The starting design was a nanobody modelled against a type II toxin-antitoxin system HicA family toxin from Methanocalculus, or possibly one domain of it.

Target sequence: MKLSPVKAEKIIKILEETGFSCIRQKGSHIIMKHPDGRSIVIPDHQGEDLGRGIVRSIIRQAGLTREDFVNMLSK

Starting nanobody: QVQLVESGGGLVQAGGSLRLSCAASGFTVSRVAMAWYRQAPGKEREWVAAIGARDGYTKYADSVKGRFTISRDNAKNTVYLQMNSLKPEDTAVYYCYVAYGGEYWGQGTQVTVSA

This is the structural model for those sequences.
């Protein structure tokens, strides 16, 4: 399975399904936090896709497998 | 508006038990992940336990595993922390927490465990 660039909006929805919530936006960065203390920063440059490296890092921080992430994207 | 109100704290002897409650309003507890934190005097607030939204996920800090249980009652819109085998080291103010369009904390409830 290969990771593709994805829009910040889609990543945010996936993270919300795993228990993260947007708690604030600081400039072009959206800060998402899980109640267990994990935080993920999502760059949101309106209309631009997040690169594959950033997407991979987000998947890792969220504790998702690549397969889980790809399946959540196809919904 | 989001509000969290903790209750159930008190003074208990080591080895005893307490159940903390967090009554929520302004959102539905079954739809968001929630957590308990605690803060002892002179220390940073630390995470204790979390309960997931719909998937039944629970997670605990190593220091409380096997002794504390987080749960929820959707009918009462309330999250609980059952604390068993309490130790003096568990003495702290306990806070309920939710990340839901922002960060929200309750006012805290004091738990004091005497030797």
């Amino acid at each position: 399975m290969k990771l593709s660039p994805v829009k910040a909006e889609k990543i945010i929805k996936i993270l919300e399904e795993t228990g993260f919530s947007c708690i604030r936006q600081k400039g072009s960065h959206i800060i998402m936090k899980h109640p267990d203390g994990r935080s993920i920063v999502i760059p949101d440059h309106q209309g631009e896709d997040l690169g594959r490296g950033i997407v991979r890092s987000i998947i890792r921080q969220a504790g998702l497998t690549r397969e889980d992430f790809v399946n959540m994207l196809s919904k | 508006q989001v509000q969290l109100v903790e209750s159930g704290g008190g003074l208990v002897q080591a080895g005893g038990s307490l159940r903390l409650s967090c009554a929520a309003s302004g959102f539905t507890v079954s739809r968001v992940a929630m957590a308990w934190y605690r803060q002892a005097p002179g220390k940073e607030r630390e995470w204790v336990a979390a309960i997931g939204a719909r998937d039944g996920y629970t997670k605990y800090a190593d220091s409380v595993k096997g002794r504390f249980t987080i749960s929820r009652d959707n009918a009462k819109n309330t999250v609980y922390l059952q604390m068993n085998s309490l130790k003096p080291e568990d003495t702290a103010v306990y806070y309920c927490y939710v990340a839901y369009g922002g960060e929200y904390w309750g006012q805290g409830t004091q738990v004091t465990v005497s030797a």

Numbering runs sequentially along each chain, not by an antibody scheme. All structures and binding effects here were computed, not measured.

The binder's Ala33, Ala35, Tyr37 and Tyr97 surrounded the target's loop residue Pro35, while its Trp47, Ala50 and Tyr57 met the neighbouring Asp36. Its CDR3 lay along a target strand, with Ala99 hydrogen-bonded to Ser21. Each new design was built from, and compared with, the best so far: the incumbent.

## Design 1: Positions 101 and 102

The binder's CDR3 received glycine 101 to aspartate and glycine 102 to valine. Both glycines had grazed the target's Cys22 and Ile23. Per the model, the pair probably lowered affinity. No reliable pose emerged; the turn may have needed glycine's flexibility at one or both positions.

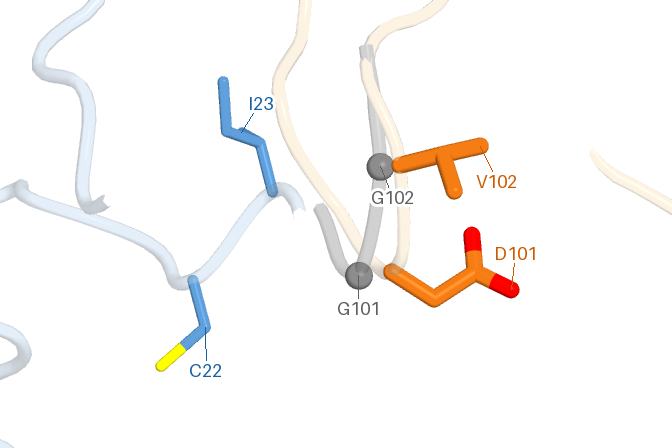
Asp101 and Val102 overlaid on the earlier pose near target Cys22 and Ile23, with old side chains gray, new ones orange and target residues blue. In every panel, a dashed line is a polar contact in that particular model; the description keeps to bonds found in a majority of the models.

## Design 2: Position 103

Glutamate 103 to aspartate shortened a CDR3 side chain that had rested on the target's Ile23 and formed salt bridges with Arg24 and Lys33. With it in the sequence, predicted affinity was lower. The placement became uncertain. Since the charge was preserved, reach probably mattered.

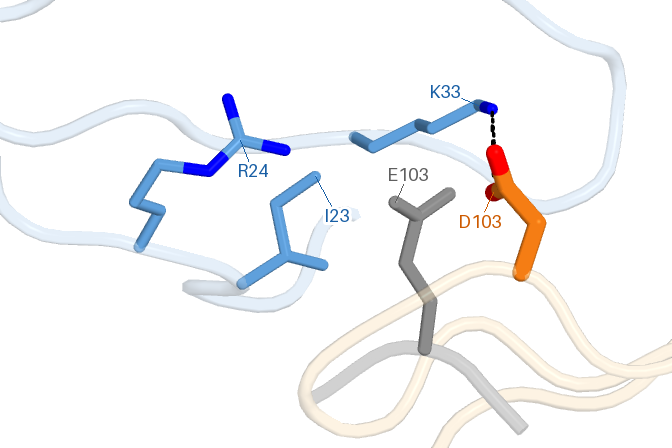
Glutamate 103 to aspartate, with target Ile23, Arg24 and Lys33.

## Design 3: Positions 33 and 99

Alanine 33 to glycine in CDR1 came with alanine 99 to valine in CDR3. Ala33 had packed against the target's Gly19 and Pro35, and Ala99's backbone had bonded to Ser21. Modelled binding was stronger, and this design became the incumbent.

Val99 kept the bond and added packing against the target's Ser21, Ile23 and Lys33, while Gly33 only brushed its neighbours. The binder's Ala53 and Arg54 gained contact with target Glu17, as Ala50 and Tyr57 loosened from Asp36. The binder may have settled differently, though neither substitution could be credited alone.

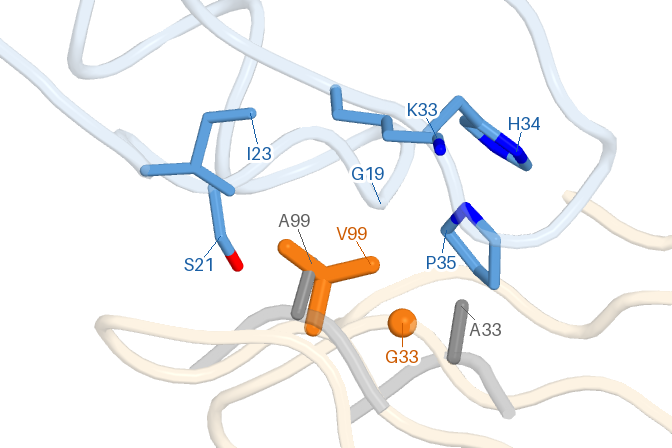
Alanine 33 to glycine and alanine 99 to valine, with target Gly19, Ser21, Ile23, Lys33 and Pro35.

## Design 4: Positions 50 and 101

Alanine 50 to arginine was paired with glycine 101 to tryptophan. Ala50 had skimmed the target's His34 and Asp36, and Gly101 its Cys22 and Ile23. Against the incumbent, this was predicted to be a much poorer binder. It found no dependable pose, perhaps because the added bulk outweighed any attraction between arginine and Asp36.

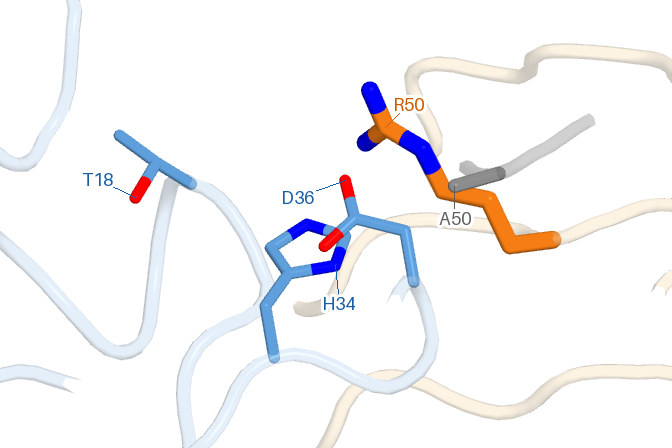
Alanine 50 to arginine, with target Thr18, His34 and Asp36.

## Design 5: Positions 99 and 101

Valine 99 to glutamine accompanied glycine 101 to tyrosine. Val99 had lain against the target's Ser21, Ile23 and Lys33, with Gly101 just reaching that strand. Predicted binding moved downward. Gln99 kept the backbone bond but lost packing on Ser21, Tyr101 made no lasting contact, and the binder's Glu103 stopped packing against Lys33. The larger residues apparently fitted the strand less closely.

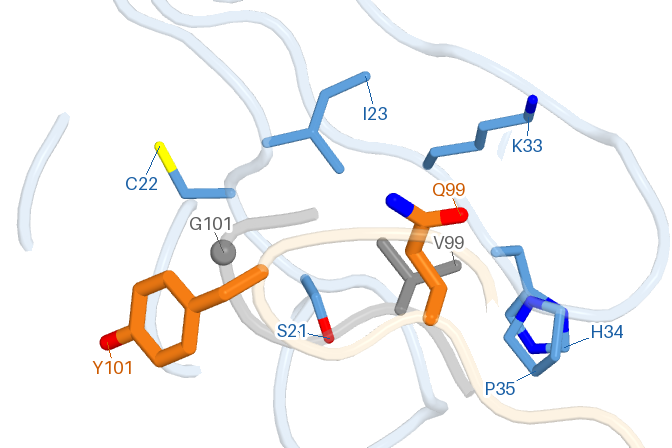
Valine 99 to glutamine and glycine 101 to tyrosine, with target Ser21, Cys22, Ile23 and Lys33.

## Design 6: Positions 50 and 54

CDR2 received alanine 50 to isoleucine and arginine 54 to lysine. Ala50 had lightly touched the target's His34 and Asp36; Arg54 had held Glu17 through packing, a salt bridge and a backbone hydrogen bond. Per the model, the pair probably reduced affinity. Ile50 packed more fully and Lys54 kept the salt bridge, but the backbone bond disappeared, as did binder Ala35's packing on target Pro35. Those losses may have outweighed the gain.

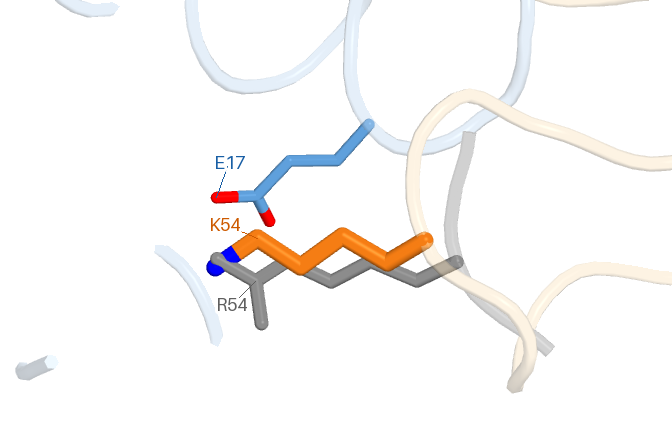
Arginine 54 to lysine, with target Glu17.

## Design 7: Position 33

Glycine 33 to asparagine added a polar side chain where CDR1 had passed just by the target's Gly19 and Pro35. Once it was in place, expected affinity was far lower. No convincing pose remained, suggesting a gap too tight for asparagine.

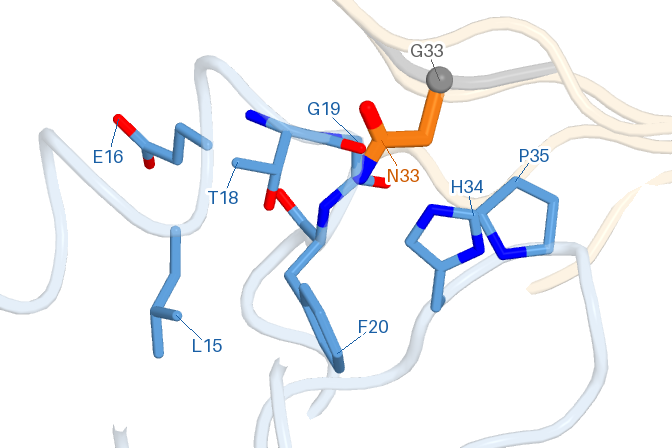
Glycine 33 to asparagine, overlaid on the earlier pose near target Gly19 and Pro35.

## Design 8: Position 99

Valine 99 to tyrosine replaced the residue nestled against the target's Ser21, Ile23 and Lys33. Computed binding was much weaker. The model could not place the binder securely; a site that accommodated alanine and valine probably lacked room for a ring.

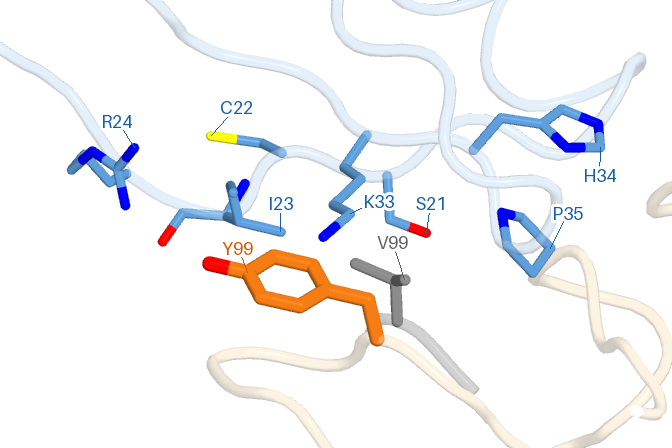
Valine 99 to tyrosine, overlaid on the earlier pose near target Ser21, Ile23 and Lys33.

## Design 9: Positions 52 and 53

Glycine 52 to tyrosine came with alanine 53 to valine. Gly52 had grazed the target's Glu17, Thr18 and Gly19, while Ala53 had packed against Glu17 and bonded to its backbone. The predicted result was a far poorer binder, without a trustworthy pose. Extra bulk plausibly kept CDR2 from the end of the target's helix.

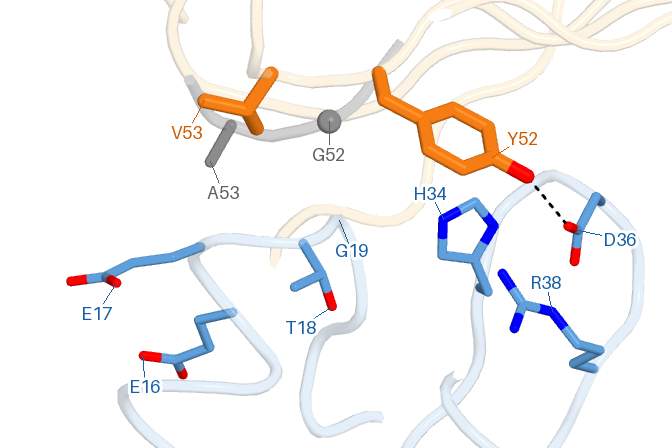
Glycine 52 to tyrosine and alanine 53 to valine, with target Glu17, Thr18 and Gly19.

## Design 10: Position 35

Alanine 35 to isoleucine enlarged a binder residue that had sat against the target's Pro35. Modelled binding moved sharply downward, and the pose became unreliable. Isoleucine probably occupied space that the proline needed.

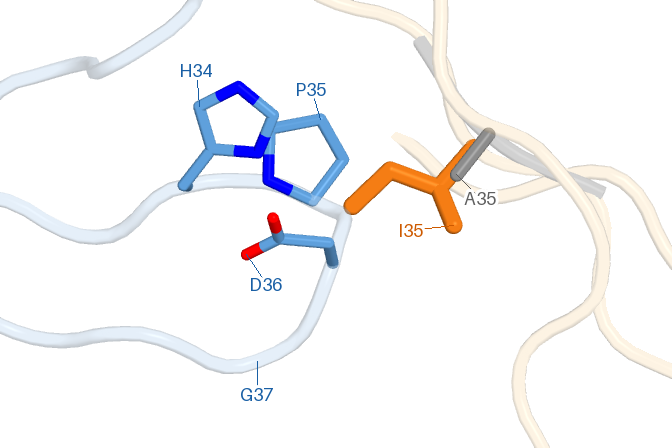
Alanine 35 to isoleucine, overlaid on the earlier pose near target His34, Pro35 and Asp36.

## Design 11: Position 57

Tyrosine 57 to phenylalanine removed the hydroxyl from a CDR2 ring that by now lay against the target's Thr18 and Met72. Per the model, it probably boosted affinity, and this design became the incumbent. Phe57 kept the same partners, so contacts did not explain the gain. Perhaps the hydroxyl, no longer bonded to target Asp36, had been costly to bury.

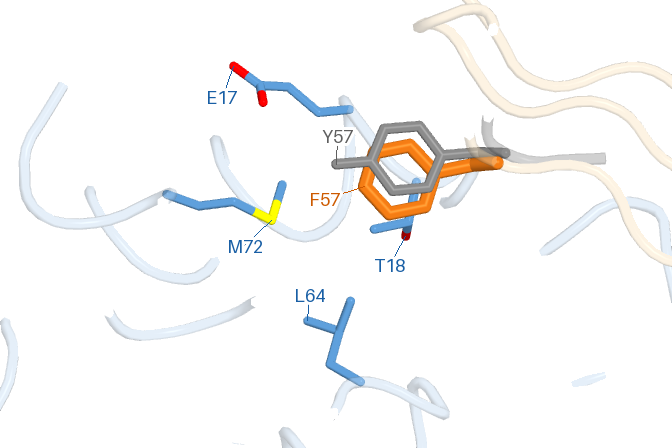
Tyrosine 57 to phenylalanine, with target Thr18, Leu64 and Met72.

## Design 12: Positions 52 and 103

Glycine 52 to proline was combined with glutamate 103 to aspartate. Gly52 had skirted the target's Glu17 to Gly19, and Glu103 had packed and paired with Lys33. With both present, predicted affinity was much lower. Pro52 packed against target Thr18, Asp103 kept the salt bridge without the packing, and binder Phe57 traded target Met72 for Leu64. Aspartate was a suspect, given design 2, but proline may have contributed.

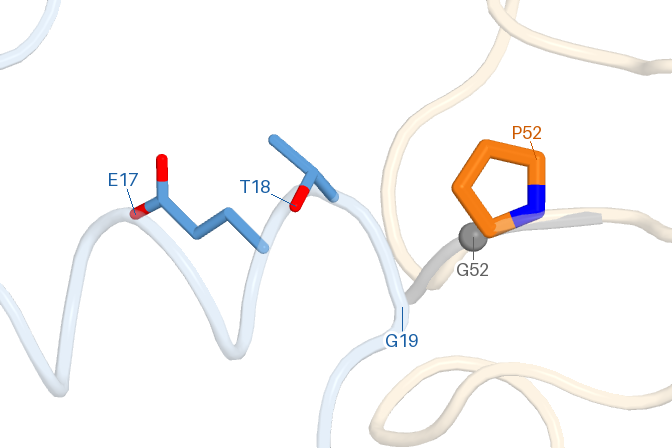
Glycine 52 to proline, with target Glu17, Thr18 and Gly19.

## Design 13: Positions 52 and 54

Glycine 52 to proline joined arginine 54 to isoleucine. Both original residues had met the target's Glu17, Gly52 faintly and Arg54 through a backbone bond. Expected binding was far weaker, with no settled pose. Branched, uncharged isoleucine may have suited this acidic spot poorly, though its effect was not isolated.

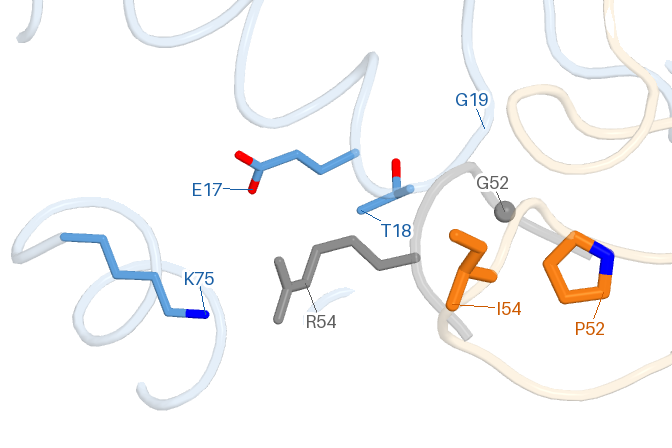
Glycine 52 to proline and arginine 54 to isoleucine, with target Glu17, Thr18 and Gly19.

## Design 14: Positions 33 and 52

Glycine 33 to proline and glycine 52 to alanine altered two binder residues that had brushed the target around Gly19. Against the incumbent, this was predicted to be a much poorer binder. Its placement was uncertain; proline may have distorted the CDR1 backbone, although Ala52 could not be excluded.

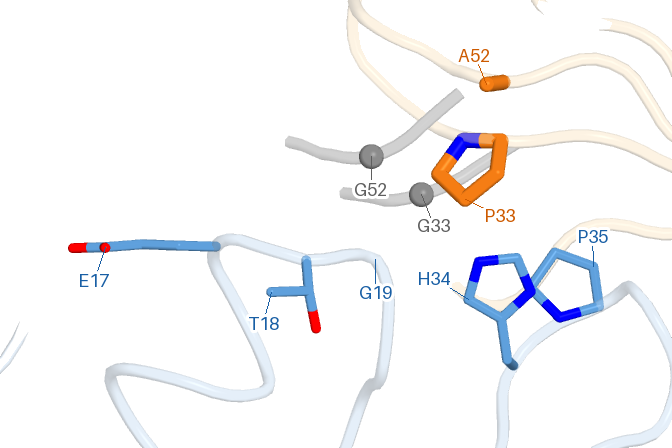
Glycine 33 to proline and glycine 52 to alanine, with target Thr18, Gly19 and Pro35.

## Design 15: Positions 57 and 101

Phenylalanine 57 to serine came with glycine 101 to methionine. Phe57 had covered the target's Thr18 and Met72, and Gly101 had grazed Cys22 and Ile23. Computed binding fell steeply. Ser57 held no stable contact, Met101 scarcely reached Cys22, and binder Ala53 lost its backbone bond to target Glu17. Removing the ring likely deprived CDR2 of a hydrophobic anchor.

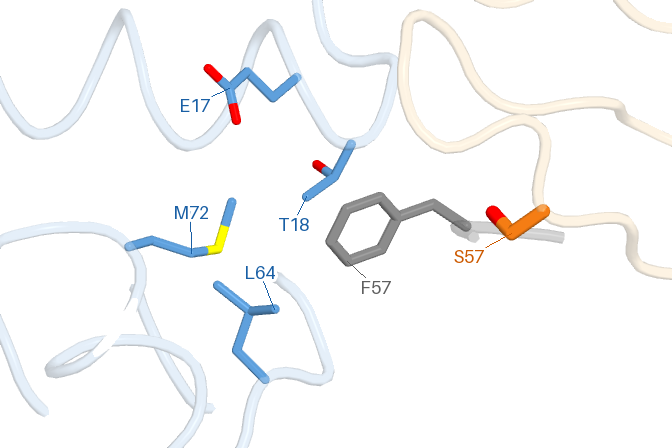
Phenylalanine 57 to serine, with target Thr18, Leu64 and Met72.

## Design 16: Positions 32 and 54

Valine 32 to lysine was paired with arginine 54 to glutamate. Val32 had only just reached the target's Ser21, and Arg54 had bonded to Glu17's backbone. Per the model, the pair probably lowered affinity greatly. No credible pose formed, and repulsion between binder Glu54 and target Glu17 was one plausible cause.

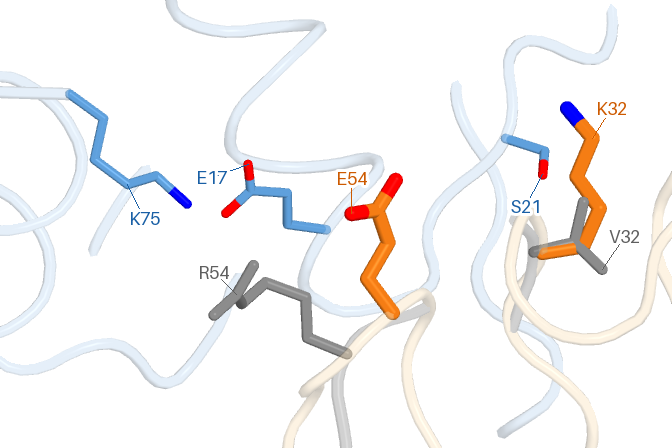
Valine 32 to lysine and arginine 54 to glutamate, overlaid on the earlier pose near target Glu17 and Ser21.

## Design 17: Positions 52 and 54

Glycine 52 to proline came with arginine 54 to threonine, again changing Gly52's light touch and Arg54's backbone bond at the target's Glu17. With these in the sequence, predicted affinity was far lower. The pose was unresolved; threonine, like isoleucine, lacked arginine's reach and charge, which may have mattered.

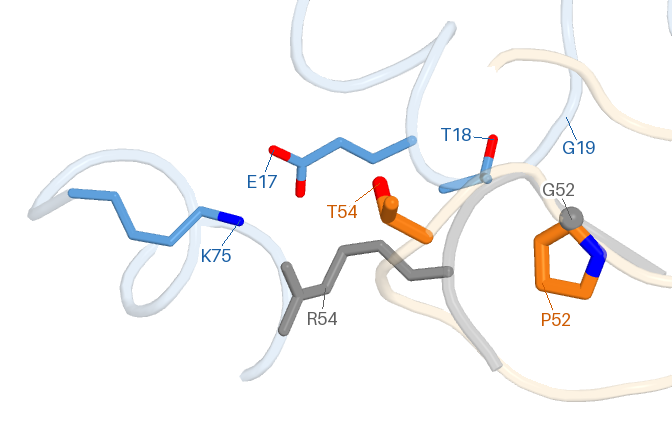
Glycine 52 to proline and arginine 54 to threonine, overlaid on the earlier pose near target Glu17 and Thr18.

## Design 18: Positions 54 and 97

Arginine 54 to tyrosine accompanied tyrosine 97 to arginine. Arg54 had bonded to the target's Glu17, and Tyr97 had packed against Pro35. Modelled binding was much weaker, and no firm pose appeared. Either could have been responsible: one removed a positive charge near an acid, the other a ring well suited to proline.

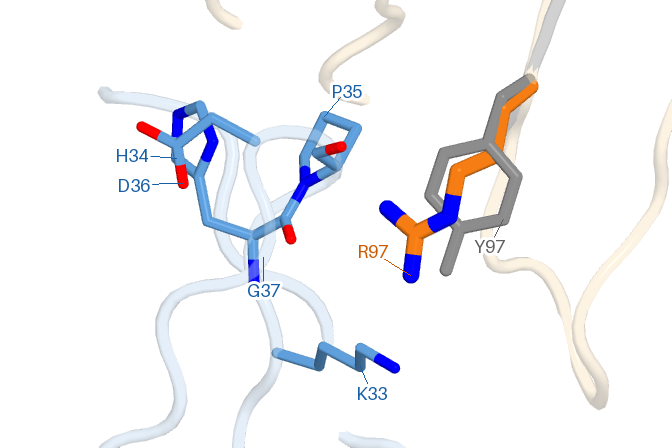
Tyrosine 97 to arginine, overlaid on the earlier pose near target Lys33, Pro35 and Asp36.

## Design 19: Positions 52 and 53

Glycine 52 to proline was combined with alanine 53 to proline. Gly52 had skimmed the target's Glu17 to Gly19, and Ala53 had packed and bonded with Glu17. Against the incumbent, this was predicted to be a better binder, and it took over.

Pro52 packed against target Thr18, and Pro53 against Glu17 without the backbone bond. The binder's Tyr37, Arg54 and Phe57 gained packing on the target's Pro35, Met72 and Leu64 respectively, while Val99 lost packing on Pro35. The prolines may together have stiffened CDR2 in a fitting shape; Pro52 had accompanied losses in every other pairing.

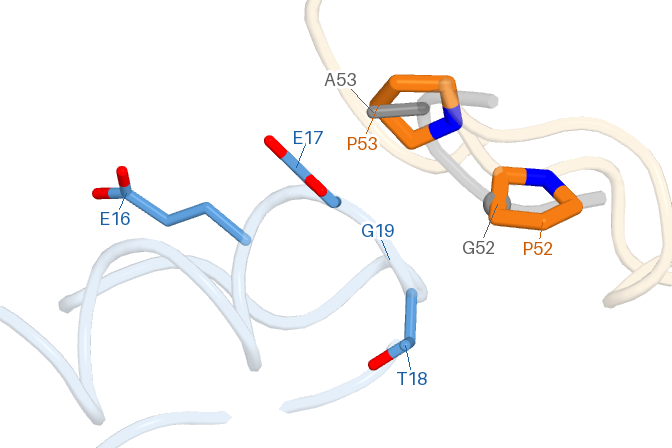
Glycine 52 to proline and alanine 53 to proline, with target Glu17, Thr18 and Gly19.

## What the predictions favored

Design 19 was the best overall, carrying Gly33, Pro52, Pro53, Phe57 and Val99. It was predicted to bind far better than the start, with moderate confidence in its interface.

Final nanobody: QVQLVESGGGLVQAGGSLRLSCAASGFTVSRVGMAWYRQAPGKEREWVAAIPPRDGFTKYADSVKGRFTISRDNAKNTVYLQMNSLKPEDTAVYYCYVVYGGEYWGQGTQVTVSA

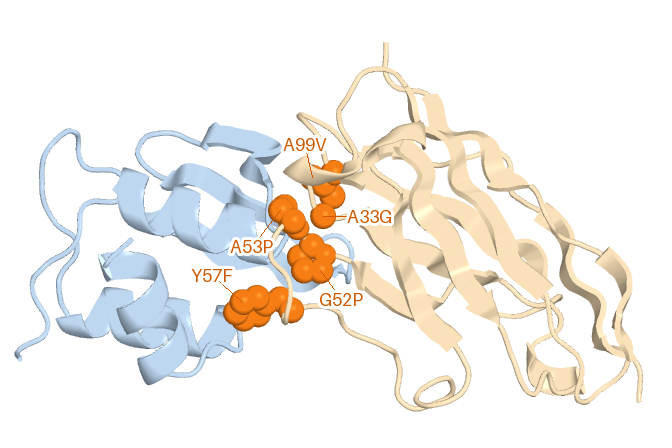
The final complex, with the target pale blue, the binder pale orange and side chains that differ from the start as orange spheres.

At the target's Pro35 loop, the predictions favored small binder residues at 33 and 35, bordered by the rings of Tyr37, Trp47 and Tyr97. The binder's Lys59 paired with target Asp36 but lay near the like-charged Arg38; it, Tyr37 and Trp47 were never varied.

On the helical side, they favored the proline pair against target Glu17 and Thr18, arginine at 54 to engage Glu17, and a nonpolar ring at 57 against Thr18, Leu64, Asp68 and Met72. Along the strands, they favored compact valine at 99, backbone-bonded to target Ser21, and full-length glutamate at 103 against Ile23 and Lys33.

They argued against bulk at binder positions 33, 35 and 99, and against shortening Glu103. Replacing Ala50, Arg54 or Gly101 also always accompanied weaker predicted binding, though none was tested alone.